A phenylalanine on a loop, with a proline just before it, is the landmark of this site on a DUF371 domain-containing protein from Methanomicrobiales. Nearby strands and loops add a patch of charged and polar side chains. Facing it all is a helical minibinder of 90 residues.

Target sequence: MTITEVIHCHGHQYVLATHKTTFEVTTEPSLTLQGDCIIGVGADRAGPDLSSEFKRALATDGAVLITTLACDGISVVVRSRGGSGLDLSHQTDLVWRRSPFTCSRTIGVYADHVARTLPRDLIASLQNGAPLEVTLTVLSAVEAVSQSLPS

Starting binder: NLADSGLSEEERKRVSRELKKAVLAGAPFEEFFKYFNILFPKAGEKIGRKAYDFLMSNIKNGVIPLSYLEGFSDEEFYDFMQEIAEAMAR

In silico complex, binder last:
């Protein structure tokens, strides 16, 4: 069984998406140009608001997190991993990381996209403040192998 | 900006290589911080200690496999260390 959560947010005129190792979604209503990892603001949920079942599944070694970013008819799939080190305790911020670094913000490690690698047409739409739908799907290690996607 | 060290790209790669060697060897904090501080002088010892403790703990418990670190280029290792330093500063 897969477990899915959906987070609704929107872009912002100051979205740069130039950060080379992460991207971020936050419940805070705005950002500054210093926040070069942030792609979405005004999110309706942060880590503590996600279901206990989702968080337990994600916090399991071998779990895979599939994140679908959808905005203005543009869709991008980000593949990353969960792991027992994730606690999703940060009250406002969720961060996907290329590296295995974990902190209270981390929702995915070993991500195959970061802010700078996201398609620039997606980023342009986000710079106009367009709605962003973030769909989070957790797969167990067994399900991830049986559902392997072309990378 | 924690990445502002005044180093040339060549110096940064060299120091990153030495830091990677120290991490892979399980060196004590003093050896780690010698190189960390060269790469991230604006981070300081407090952030350096946090980064060190995170790395050693997660290498020991297997969350960060040594093979993953060994596979980094010098630039990739630098980027990894910058990410950790930035996260510890937040």

Every structure here is modeled, and every verdict on binding is a prediction drawn from those models, not a measurement.

At the start, the binder's Phe54, Ile84, Ala87 and Met88 gather around that phenylalanine, the target's Phe101, while the binder's Tyr68 and Phe80 rest against neighboring Pro100. Binder helix 5 also offers a row of mostly acidic side chains to the target's His19, Lys20 and Arg97. Each design makes one substitution in the current lead, the best binder so far, and is compared with it.

What happens when Glu86, in binder helix 5, becomes Gln?

Result: Glu86 to Gln is expected to hurt badly. The glutamate forms a hydrogen bond with the target's His19, whereas the new design cannot be placed reliably on the target. Glutamine has nearly the same shape but no charge, which suggests that the charge matters. The starting binder remains the current lead.

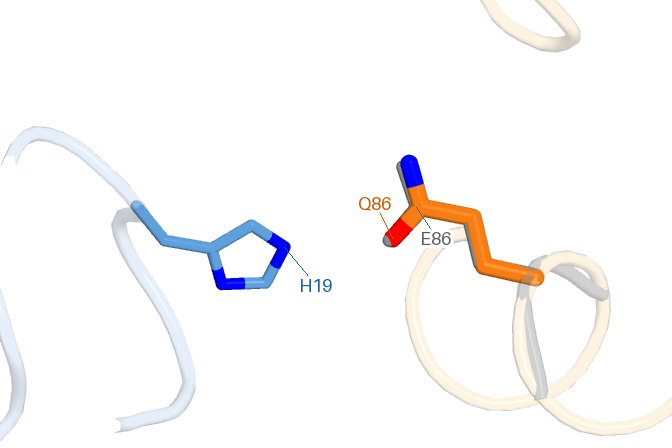
Glu86 to Gln near target His19, overlaid on the starting pose, with the old side chain gray, the new one orange and the target blue. Dashes in these pictures mark polar contacts in a single prediction; the discussion ignores those that don't recur across predictions.

How does Val63 to Gln, in a binder loop, fare?

Result: This substitution is expected to help, and the design becomes the current lead. Valine only grazes the target's Pro100 and Tyr110, while glutamine makes a hydrogen bond to its Ser84. A longer, polar side chain seems to reach a part of the surface that valine cannot.

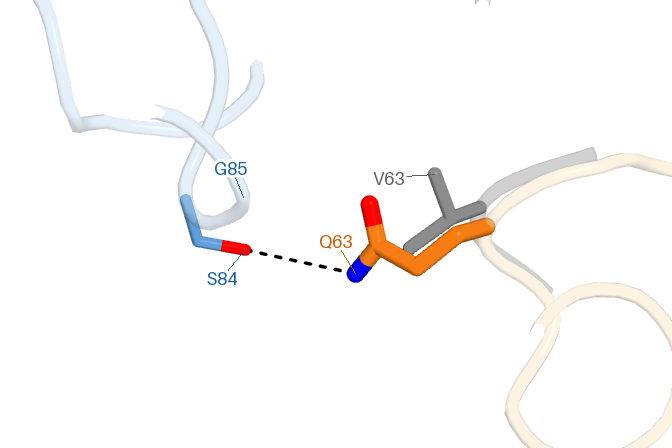
Val63 to Gln, with target Ser84 and Gly85.

What about Tyr68 to Val, in binder helix 4?

Result: Valine is expected to help a great deal, and it joins Gln63 in the current lead. Tyrosine lies against the target's Pro100 and Tyr110. Valine keeps the Tyr110 contact, and the binder's Phe80 now meets the target's Phe101. Perhaps a compact hydrophobic group lets the neighboring helices settle more comfortably around this target loop.

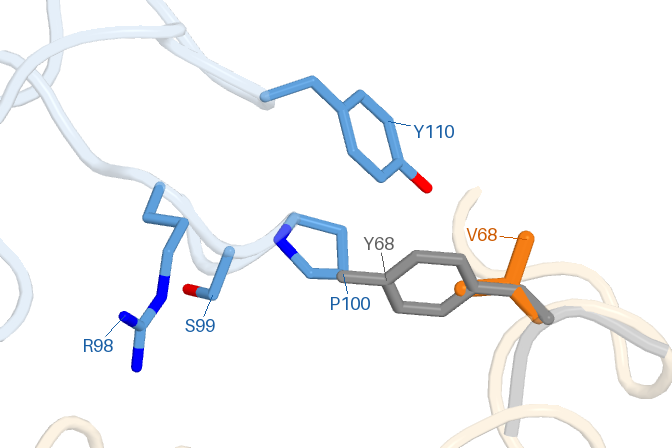
Tyr68 to Val, with target Arg98, Ser99, Pro100 and Tyr110.

What does Arg90 to Gln do at the binder's C-terminal tip?

Result: It is expected to hurt severely, so Arg90 stays. Arginine forms salt bridges with the target's Glu24 and Asp93 and leans on its Arg105, despite their shared positive charge. Glutamine offers only a hydrogen bond to Arg105. Elsewhere, the target's Thr21 loses a hydrogen bond with binder Glu83 and gains contact with binder Asp79. The salt bridges are the most visible loss, but one design cannot establish them as the cause.

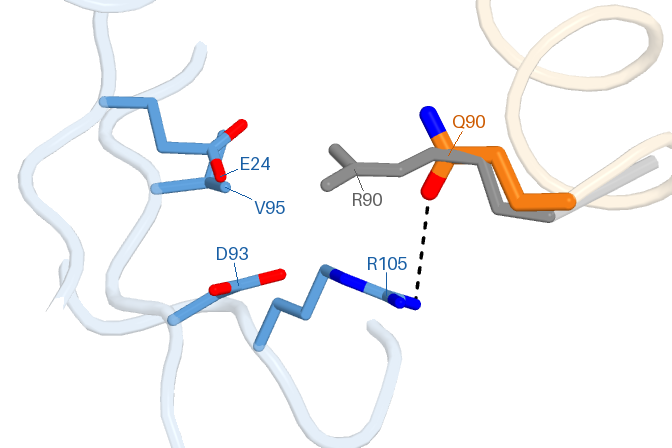
Arg90 to Gln, with target Glu24, Asp93, Val95 and Arg105.

How does the binder respond to Phe54 to Ala, in helix 3?

Result: The substitution is expected to help, and Ala54 is carried forward with Gln63 and Val68. Alanine still touches the target's Phe101, as the larger ring did. Binder Asn58 now also rests on Phe101 and makes a hydrogen bond to the backbone of target Thr102. Meanwhile, binder Phe80 and Ala87 let go of Phe101, and Gln63 trades its bond to target Ser84 for contact with Gly85. Removing bulk plausibly lets helix 3 fit the target loop more closely.

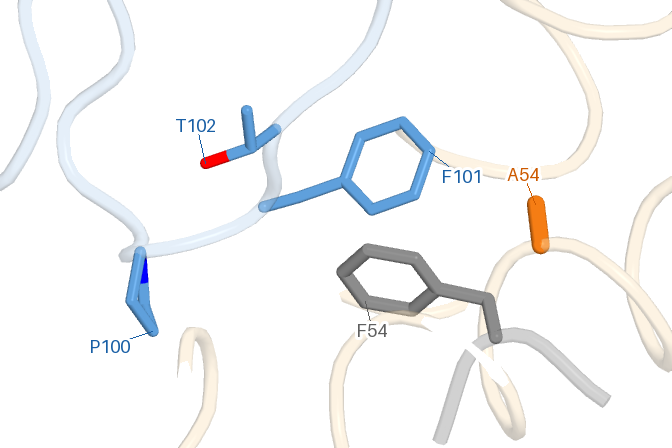
Phe54 to Ala, with target Pro100, Phe101 and Thr102.

What follows from Glu83 to Asn, in binder helix 5?

Result: Asparagine is expected to hurt greatly and is not kept. The glutamate makes a salt bridge with the target's Arg97, lies against that residue and Thr22, and forms hydrogen bonds with Thr21 and Ser99. Asparagine manages just a hydrogen bond to Arg97. It is both shorter and neutral, so either reach or charge could be responsible.

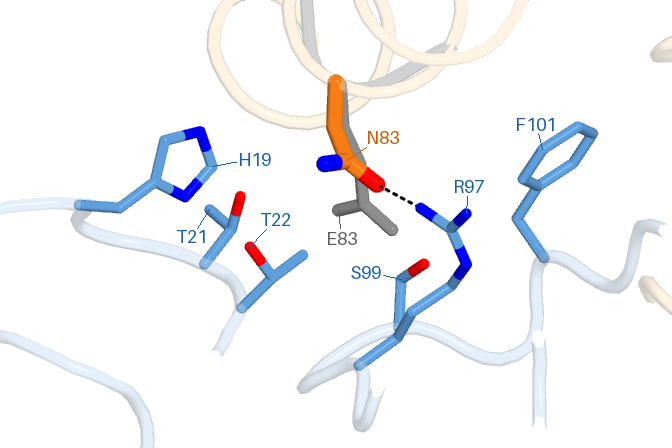
Glu83 to Asn, with target Thr21, Thr22, Arg97 and Ser99.

Back at the binder's tip, how does Arg90 to Met compare?

Result: It is expected to make little difference, and the current lead stands. Methionine lies against the target's Arg105 but gives up the salt bridges to Glu24 and Asp93. Those bridges therefore look dispensable in this lead, perhaps because removing arginine also ends the repulsion from Arg105.

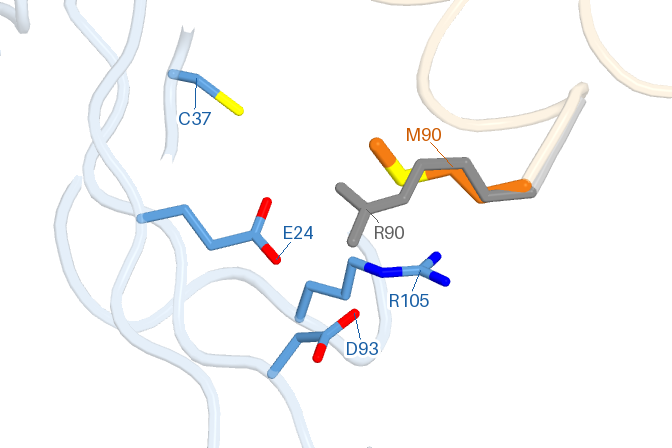
Arg90 to Met, with target Glu24, Cys37, Asp93 and Arg105.

What is the effect of Phe80 to Lys, in binder helix 5?

Result: This one is expected to hurt badly, and Phe80 stays. The ring sits against the target's Ser99, but with lysine the model finds no dependable binding arrangement. A positive charge may be poorly tolerated beside the largely nonpolar Pro100 and Phe101 of the target, where it would have to shed water.

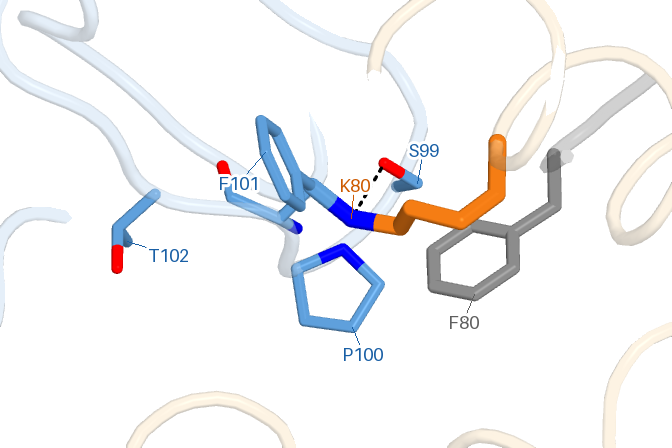
Phe80 to Lys, with target Ser99, Pro100, Phe101 and Thr102.

And Glu83 to Asp, in the same helix?

Result: Binding is expected to stay about the same, so the current lead keeps Glu83. Aspartate loses the contacts with the target's Thr21, Thr22 and Ser99 but preserves the salt bridge to Arg97. Since aspartate and asparagine are almost the same size, their different outcomes point to charge as the important feature.

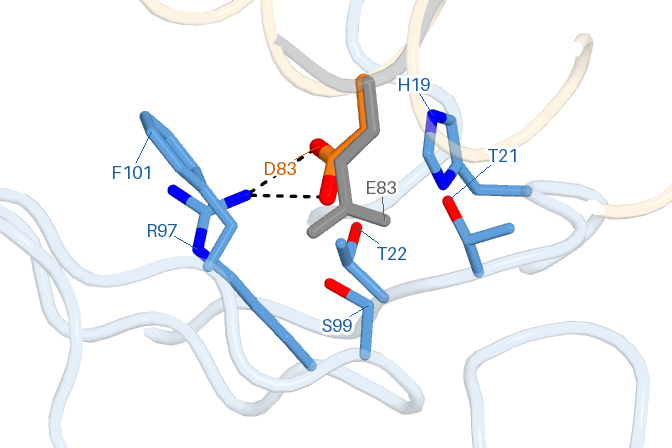
Glu83 to Asp, with target Thr21, Thr22, Arg97 and Ser99.

Where does Arg90 to Asn, at the end of the binder chain, leave things?

Result: No real change is expected, and the current lead holds. Asparagine merely brushes the target's Arg105, with no salt bridge to Glu24 or Asp93. The contacts do not explain why asparagine and methionine are tolerated when glutamine fares so poorly. The glutamine design still carries Phe54, however, so the backgrounds differ.

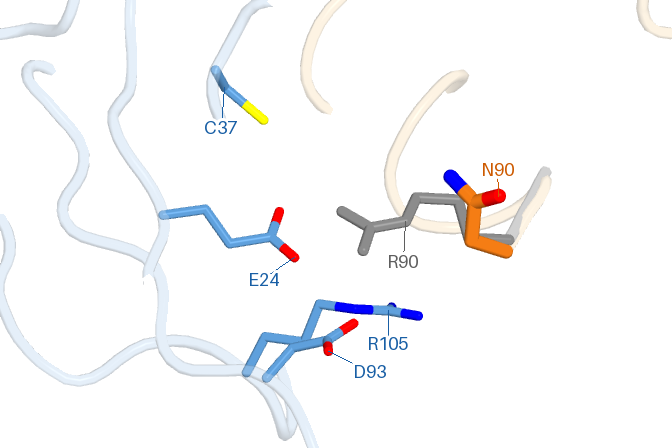
Arg90 to Asn, with target Glu24, Cys37, Asp93 and Arg105.

What comes of Pro65 to Glu, in the loop before binder helix 4?

Result: It is expected neither to help nor to hurt, and it is not carried forward. Proline skims the target's Tyr110, and glutamate finds no lasting partner. The position seems to lie at the rim of the interface, with little at stake for either side chain.

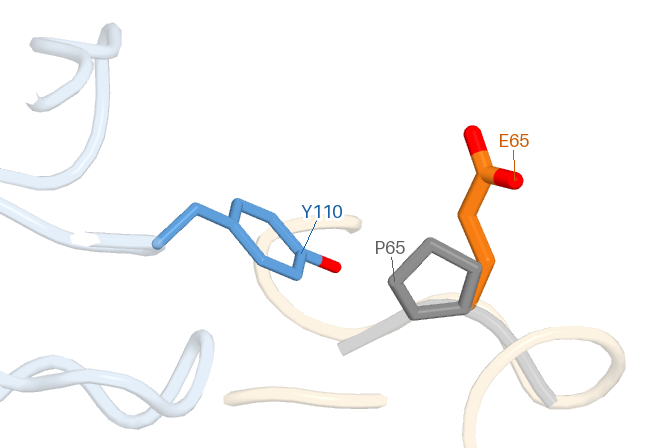
Pro65 to Glu, with target Tyr110.

How does Glu83 to Met play out in binder helix 5?

Result: Methionine is expected to hurt, so glutamate remains. The new side chain rests against the target's Thr22, Arg97 and Phe101, and binder Phe80 regains its Phe101 contact. Gone are the salt bridge to Arg97 and the hydrogen bonds to Thr21 and Ser99. The extra packing may explain why the penalty is milder than for asparagine, but it apparently cannot replace the negative charge.

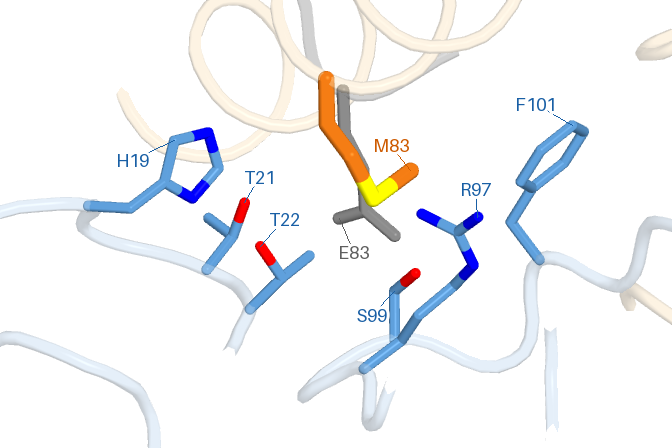
Glu83 to Met, with target Thr21, Thr22, Arg97, Ser99 and Phe101.

What does Phe80 to Leu, also in helix 5, bring?

Result: The design is expected to bind about as well as the current lead, which stays in place. Where phenylalanine rests on the target's Ser99, leucine makes only glancing contact with Ser99 and Phe101, and binder Asp79 picks up target Thr21. An aromatic ring appears unnecessary here.

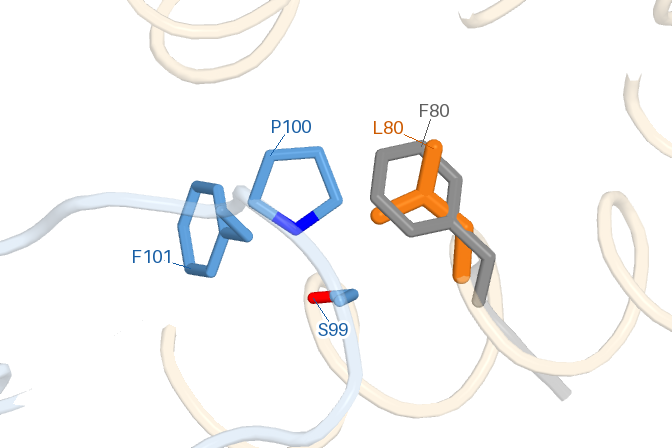
Phe80 to Leu, with target Ser99, Pro100 and Phe101.

How about Phe80 to Ile at the same spot?

Result: Little change is expected, and Phe80 is retained. Isoleucine keeps the contact with the target's Ser99 and adds Pro100 and Phe101. Binder Phe72 gains target Pro100 and binder Asp79 gains Thr21, while binder Ile64 leaves Phe101 and Glu83 loses its hydrogen bond to Thr21. These shifts may cancel out. Taken with leucine and lysine, the result suggests that hydrophobic character matters more than exact shape.

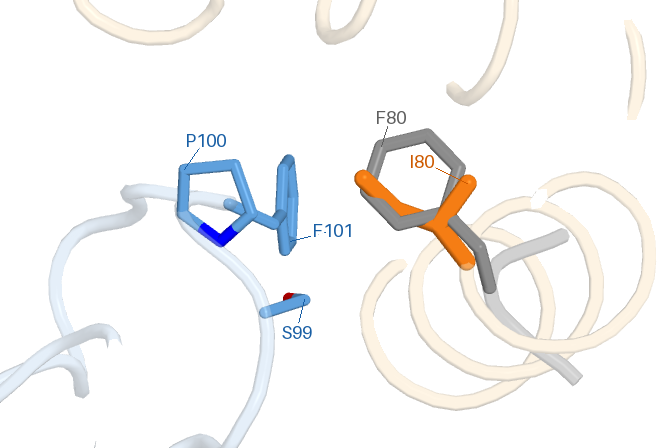
Phe80 to Ile, with target Ser99, Pro100 and Phe101.

What happens with Tyr35 to Phe, in binder helix 2?

Result: The substitution is expected to be neutral, and the current lead is unchanged. Neither side chain stays in touch with the target, so the missing hydroxyl group probably has no part in the interface.

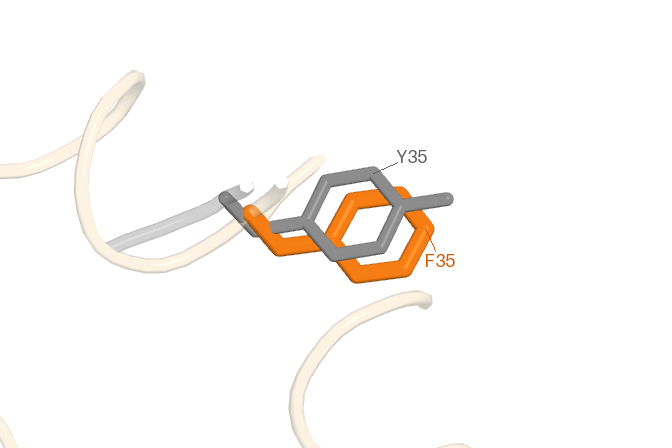
Tyr35 to Phe, with no target residue close enough to draw.

The best design overall combines Val63 to Gln, Tyr68 to Val and Phe54 to Ala. It is predicted to bind far better than the starting binder, and its interface is modeled with confidence.

Final binder: NLADSGLSEEERKRVSRELKKAVLAGAPFEEFFKYFNILFPKAGEKIGRKAYDALMSNIKNGQIPLSVLEGFSDEEFYDFMQEIAEAMAR

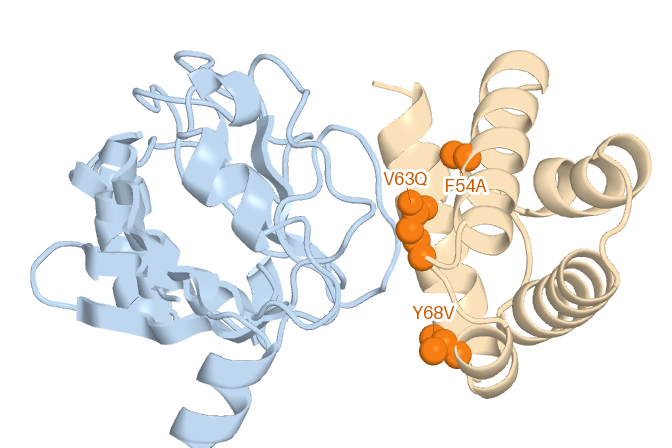
The whole final complex, with the target pale blue, the binder pale orange and the side chains of binder Ala54, Gln63 and Val68 as orange spheres.

For this target, the predictions favor a close but uncrowded hydrophobic cradle for the loop from Ser99 to Phe101. The binder's Ala54, Ile64, Val68, Phe80, Ile84 and Met88 supply it, with small side chains preferred over the original aromatic rings at 54 and 68. Position 80 accepts Phe, Leu or Ile. At the edge, the binder's polar Asn58 and Gln63 extend the contact to the target's Thr102 and Gly85.

The predictions also favor acids along binder helix 5: Glu or Asp at 83 to pair with the target's Arg97, and Glu at 86 facing its His19. Binder Asp79 pairs with target Lys20, though no design tests it. Position 90 can be Arg, Met or Asn in the final setting, with Gln a poor choice in an earlier one. The changes to avoid are removing the charge at 83 or 86, putting lysine at 80, and restoring the bulky rings at 54 and 68.